# Mutations in a nanobody designed against a BrnT family toxin

The target was a bacterial BrnT family toxin.

Target sequence: MKFEYDSEKSVSNHNKHGINFHEAQSLWEDPEYIEIPAITSDEPQFLVIGKINGKHWSGVITYRGECIRIISVRRSRKEEIDLYES

Starting nanobody, numbered sequentially rather than by an antibody scheme: QLQLVESGGGLVQPGGSLRLSCEASGFTFGFYAMGWYRQAPGKQRELVAFIYVGGSTNYADSVKGRFTISRDNAKNTVYLQMNSLRPEDTAIYYCAKAWGVRPGSDTYFIDYWGKGTPVTVSS

Modelled complex:
């Protein structure tokens, strides 16, 4: 599994949400992570919901071939946690 | 309204080939993982093959190396190329749409099924 991301956005994501995009790659180590479409108008984006160290995180991603481009990551909202646990 | 329309089924001799097509409408096709299931008389519906939005695939052990799933997002179509067909492949084949997936455990949350296309493999 290969990842890519904008390094400046990774730094700003860490400052804002407490996680950089290298650390966020641990979402894909959760065997129970969910991938669902995010509502977009052009390029398909996806919401990935999973656990890292017991906490729920939600990442917005897109695919570049088989490479995963991480766009943003934040703590999961209540609805996203409920979907993950359902 | 959402539709999944399968075609390409029929009668074929053992060792033969068929290509199934599933045309989708009423939703944004490129956002969703899609798959093929089959149901033989007296048996439960079972996974045949699934294709993720990112292009990776999952196959039932019984069809690996013989069947190939693919998709064409420009045509809103998912395909199943079935080679080296055997009598035990006889079933109704259904196209399926998943609203979401758990890729780590190959779990698919199916919300729509096609009507199915029958495949008979017999001498």

All structures and binding effects were predicted by computation, and none was measured.

## CDR1 and CDR3 along target residues 32–44

The first mutant combined G30V in CDR1 with P103W in CDR3. Binder G30 had grazed target F46, and P103 had rested against target Y33. The mutant scored far below the starting design. The model could not place it reliably on the target. Glycine and proline both have unusual backbone preferences, so either replacement may have altered a loop's shape.

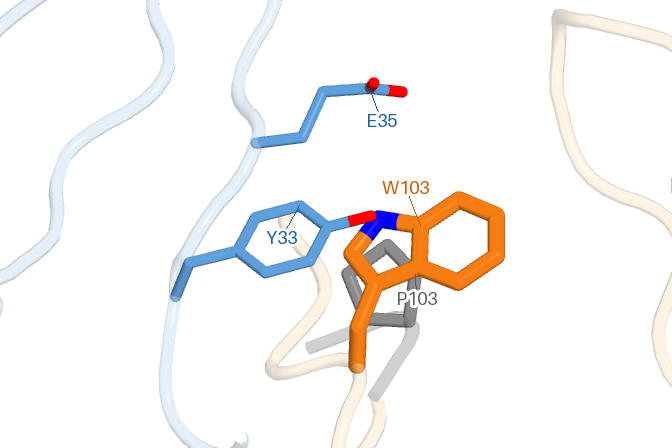
P103W is shown with the old side chain in gray, the new one in orange, and target Y33 and E35 in blue. Dashes in these pictures mark polar contacts in a single prediction; only those that persist from model to model count as bonds in the text.

V101L lengthened a CDR3 residue whose backbone was hydrogen-bonded to that of target E35. By the model, this mutant was less likely to bind than the starting design. L101 kept the bond, while binder F31 exchanged its contact with target P37 for one with T40. The larger side chain added no contact of its own and may have shifted the fit.

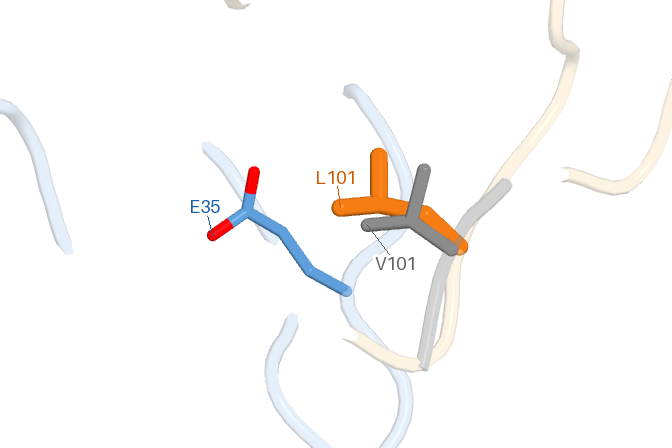
V101L is shown beside target E35.

W99K and T107V were tested together. Binder W99 had lain against target I36 and L83, whereas T107 had no persistent contact. The pair scored below the starting design. K99 only brushed target I36 and P37, and V107 remained unengaged. Binder F109 gained contact with target L83, but V53 lost target F46. A charged lysine was probably a poor substitute for a broad ring on this hydrophobic patch, although its effect was not isolated.

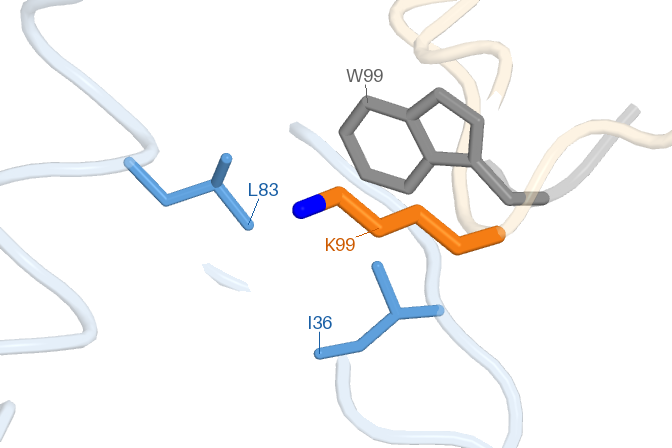
W99K is shown with target I36 and L83.

G100N and V101R changed adjacent CDR3 residues, of which G100 had lightly touched target E35 and I36 and V101 had made the backbone bond to E35. The model rated this mutant far less likely to bind and found no dependable binding arrangement. Two larger side chains may have hindered the loop's close approach to the target strand.

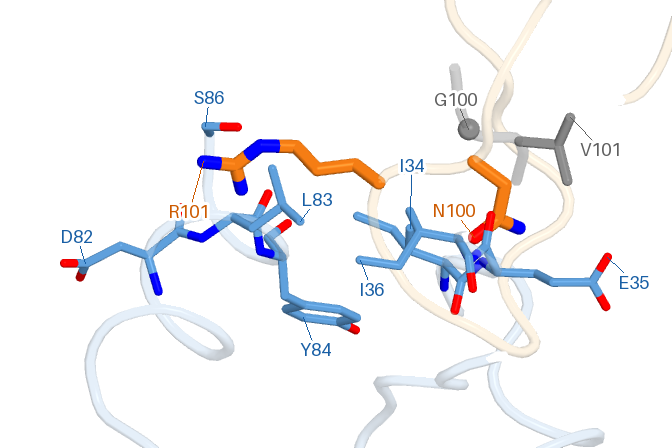
G100N and V101R are laid onto the earlier design's pose, near target I34, E35, I36 and L83.

The next mutant carried F31M and V101H. Binder F31 had contacted target P37 and P44, and V101 had paired with the target backbone at E35. It scored below the starting design. M31 still met both prolines, however, and H101 kept the backbone bond while also leaning against E35. The contacts did not explain the decline.

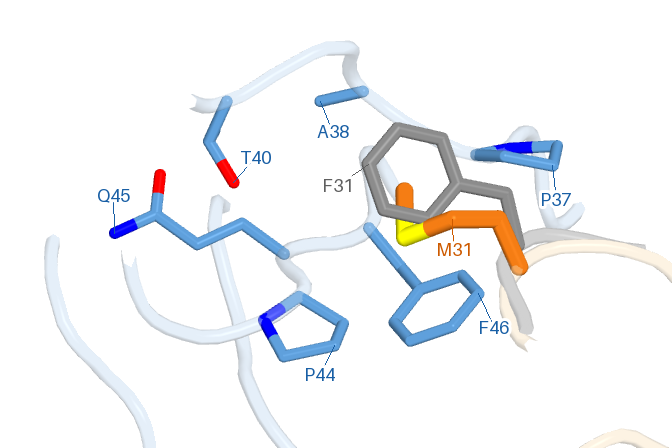
F31M is shown among target residues including P37, T40, P44 and F46.

Y32M was paired with R102Y. Binder Y32 had rested on target P37. R102 had formed a salt bridge with target E32, hydrogen-bonded to the backbone of E32 and Y84, and lain against I34. This mutant scored far below the starting design, and its position on the target was uncertain. Tyrosine lacks arginine's charge and multiple hydrogen-bond donors, a plausible cause, though losing the ring at binder position 32 may also have mattered.

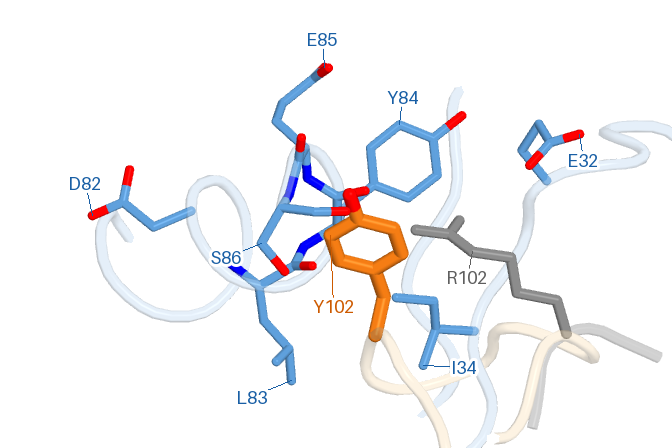
R102Y is superimposed on the earlier design's pose, with target E32, I34 and Y84 among the residues drawn.

Y32E and G100F replaced the tyrosine on target P37 and the glycine that skimmed target E35 and I36. Binding was far less likely, by the model, and no reliable complex emerged. Glutamate may have suited the nonpolar proline ring poorly, or phenylalanine may have crowded the strand; the two effects could not be separated.

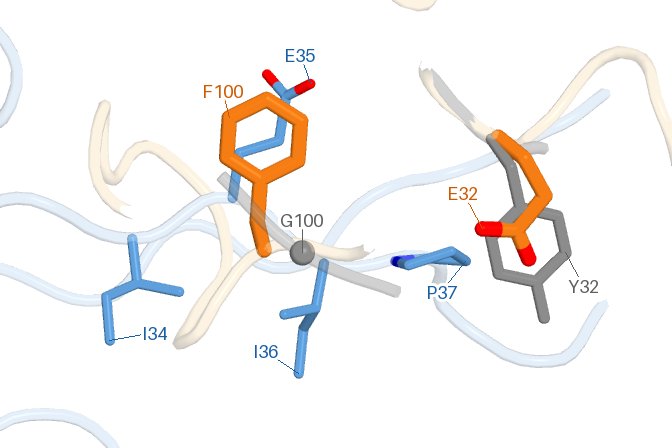
Y32E and G100F are laid onto the earlier design's pose, beside target I34, E35, I36 and P37.

## CDR3 near target residues 28–33, with sites in CDR1 and CDR2

P103D alone replaced the proline that sat against target Y33. The mutant scored far below the starting design and could not be positioned with confidence. Proline probably both constrained CDR3 and gave the target's tyrosine a nonpolar partner. Aspartate would do neither, and it brought negative charge toward an already acidic stretch of the target.

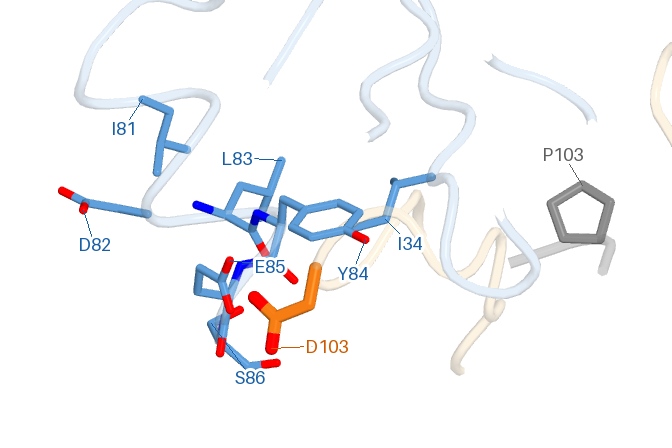
P103D is superimposed on the earlier design's pose, with target I34 and residues I81 through S86.

S105R altered a CDR3 serine that had made only glancing contact with target P31 and E32. By the model, the mutant was more likely to bind than the starting design. R105 lay against both residues and formed a salt bridge with E32, suggesting that its reach and positive charge suited this acidic loop. The mutant became the best design so far, and S105R was carried forward.

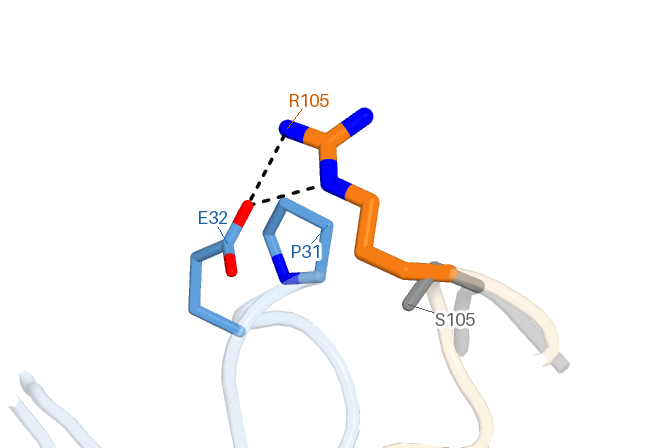
S105R is shown with target P31 and E32.

On that background, G30S added a small polar side chain where glycine had grazed target F46. It scored about level with the best design so far. S30 made only a faint contact with target P44, apparently too little to matter, and the mutation was not retained.

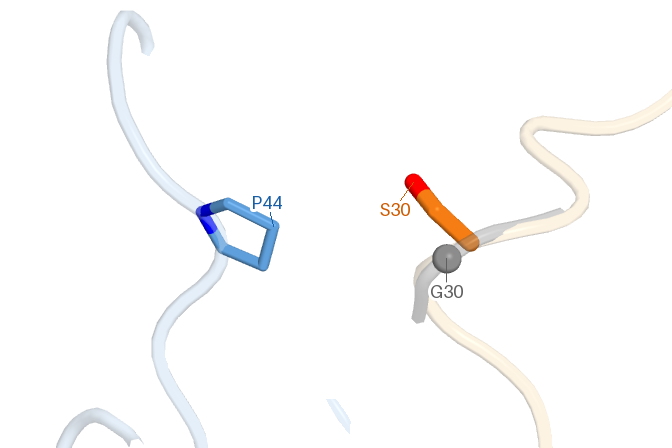
G30S is shown near target P44.

G104R replaced a CDR3 glycine that had lightly touched target P31 and Y33. The modelled likelihood of binding was essentially unchanged. R104 settled against both residues and hydrogen-bonded to the backbone of target W28, while binder R102 lost its packing against target E32. The gains and the loss may have offset each other, and this mutant was set aside.

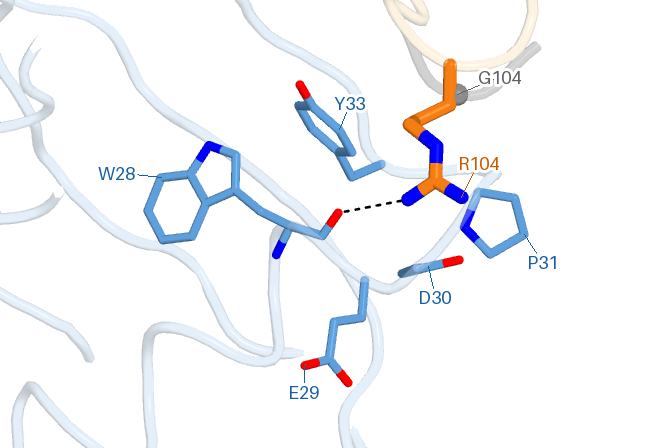
G104R is shown with target W28, E29, D30, P31 and Y33.

G104R was then combined with G54Q in CDR2. Binder G54 had skimmed target Y63, G65 and E66, as G104 had target P31 and Y33. This pair scored above the best design so far. Q54 rested against target Y63, while R104 contacted target P31 and Y33 and hydrogen-bonded to the backbone of both W28 and E29. Binder W99 gained target I34, and R102 stopped packing against target E32 and I34. Because G104R alone had been neutral, the gain probably came from Q54 or from the combination. Both mutations were carried forward.

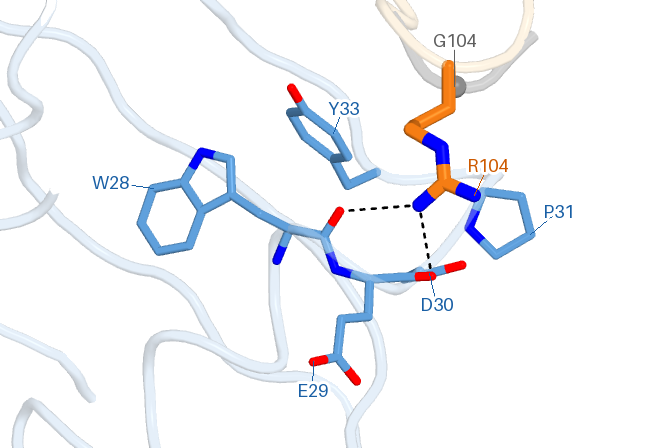
G104R, in the mutant also carrying G54Q, is shown with target W28, E29, P31 and Y33.

R105T shortened the residue that lay against target P31 and E32 and formed a salt bridge with the latter. The model judged the mutant about as likely to bind as the best design so far. T105 scarcely reached either residue, and binder R104 lost its bond to the backbone of target E29. The salt bridge thus appeared dispensable here, perhaps because R104 now held the same target loop. R105 stayed in the design.

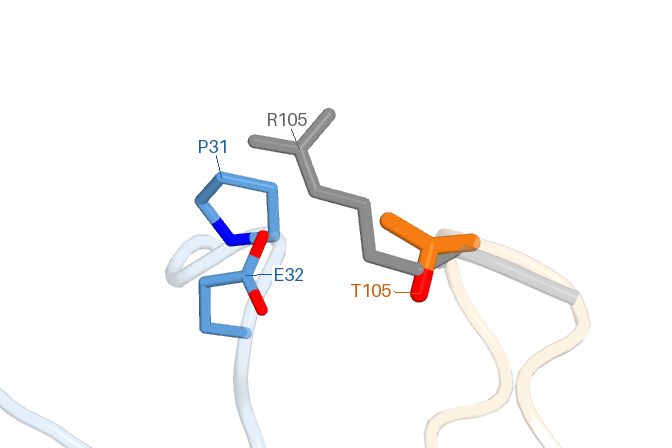
R105T is shown beside target P31 and E32.

G30S and A33S changed two CDR1 residues, neither of which had a lasting target contact at this stage. The mutant scored above the best design so far. S30 just reached target P44, and S33 made no stable contact, so the contacts offered little explanation. G30S alone had been neutral on an earlier background, which left A33S, the pairing or the changed background as possible causes. Both serines were carried forward.

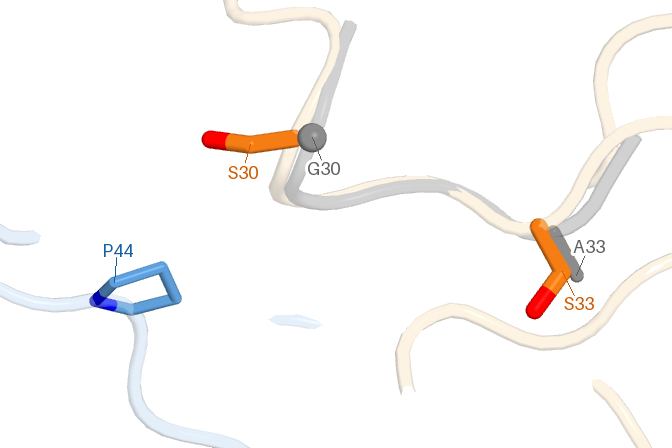
G30S and A33S are shown with target P44.

## CDR3 along target residues 31–36

R102H and P103S were introduced together. Binder R102 had hydrogen-bonded to the backbone of target E32 and Y84 and contacted I34, while P103 had rested on target Y33. By the model, the mutant was far less likely to bind than the best design so far, and it had no reliable placement. Histidine may have been too short to bridge the two target segments, and serine may have loosened the loop.

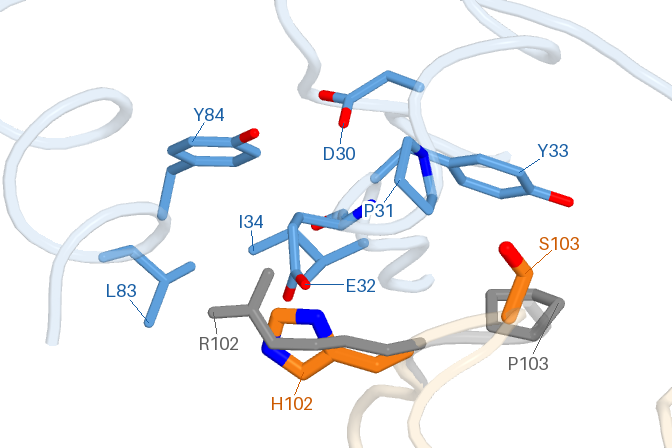
R102H and P103S are shown among target residues including E32, Y33, I34 and Y84.

Another mutant combined G100H with R105I. G100 had only brushed target E35 and I36, whereas R105 had contacted target P31 and made the salt bridge with E32. It scored below the best design so far. H100 lay against target I34, I36 and L83, but binder W99 and F109 both lost I34. I105 retained only target P31, and binder R102 gained a salt bridge with target E32. Since threonine had been tolerated at position 105, displacement of the two aromatic residues by histidine was a plausible, unproven cause.

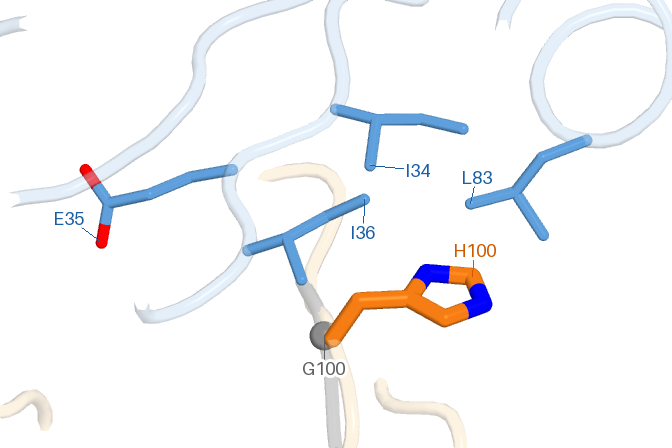
G100H is shown with target I34, E35, I36 and L83.

P103L and R105H replaced the proline on target Y33 and the arginine on target P31 and E32. The pair scored far below the best design so far. L103 still met Y33, and H105 contacted E32 and hydrogen-bonded to it and to the P31 backbone. Binder R102 gained packing and a salt bridge with target E32, but V53 lost target Y63 and W99 lost target I34. As in the other P103 mutants, losing proline's backbone constraint may have disturbed the wider fit, although R105H could have contributed.

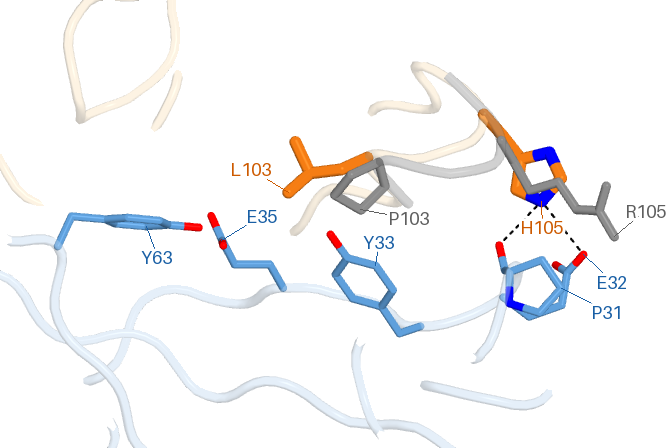
P103L and R105H are shown with target P31, E32, Y33, E35 and Y63.

## CDR2 at target Y63

Q54L put a nonpolar side chain in place of the glutamine resting on target Y63. The mutant scored about the same as the best design so far. L54 kept that contact and binder R102 gained a salt bridge with target E32, while V53 lost target Y63 and W99 lost target I34. Glutamine's amide therefore seemed unnecessary for meeting the ring. Q54 was retained.

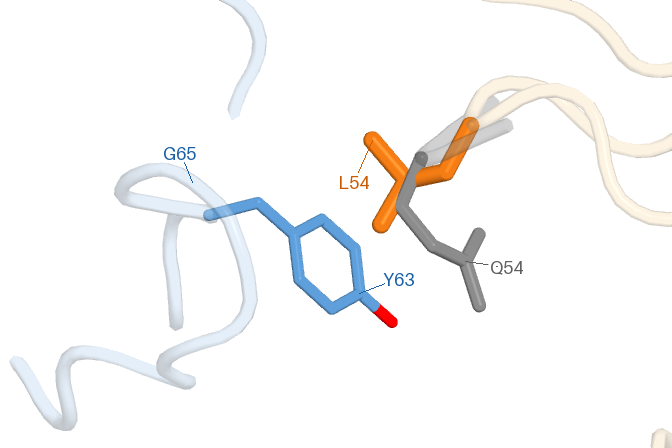
Q54L is shown beside target Y63 and G65.

## The interface as a whole

The best design overall carried G30S, A33S, G54Q, G104R and S105R. It scored far above the starting design, and its interface was predicted with confidence.

Final sequence: QLQLVESGGGLVQPGGSLRLSCEASGFTFSFYSMGWYRQAPGKQRELVAFIYVQGSTNYADSVKGRFTISRDNAKNTVYLQMNSLRPEDTAIYYCAKAWGVRPRRDTYFIDYWGKGTPVTVSS

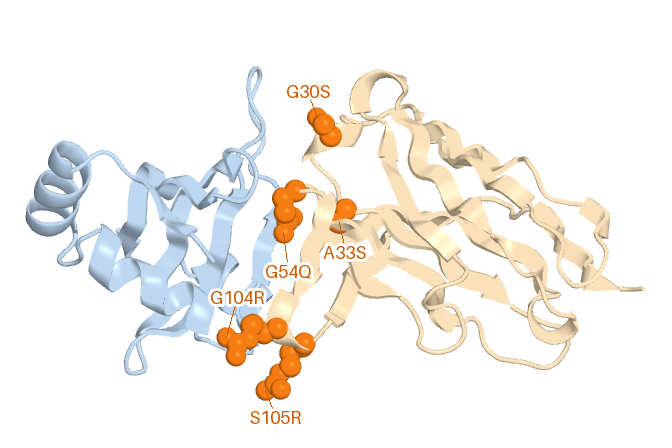
The final complex is shown with the target in pale blue, the binder in pale orange, and side chains that differ from the start as orange spheres.

The predictions favored a binder whose CDR3 carried most of the interface. Aromatic W99 covered the target's hydrophobic I34, I36 and L83, with F109 also on I34. Compact G100 and V101 lay along the target strand, where V101 bonded to the backbone of E35. R102 linked the target backbone at E32 and Y84, and P103 met target Y33. In CDR1, the rings of F31 and Y32 covered target P37, with F31 also reaching P44.

Around this core, the predictions favored side chains long enough to reach surfaces that small residues had only grazed. Glutamine or leucine at binder position 54 suited target Y63, next to V53 on target F46. Arginines at 104 and 105 suited the acidic target stretch from W28 to Y33, although threonine served about equally at 105 once Q54 and R104 were present. Serines at binder positions 30 and 33 were favored together, for no evident reason.

The changes to avoid, by the model, were replacing P103, enlarging G100 or V101, and giving up R102 or the aromatic residues at binder positions 31, 32 and 99. Among these, only P103D and V101L were tested alone, so the other cautions rested on paired mutations. New contacts did not by themselves improve predicted binding, particularly when existing hydrophobic contacts were lost in exchange.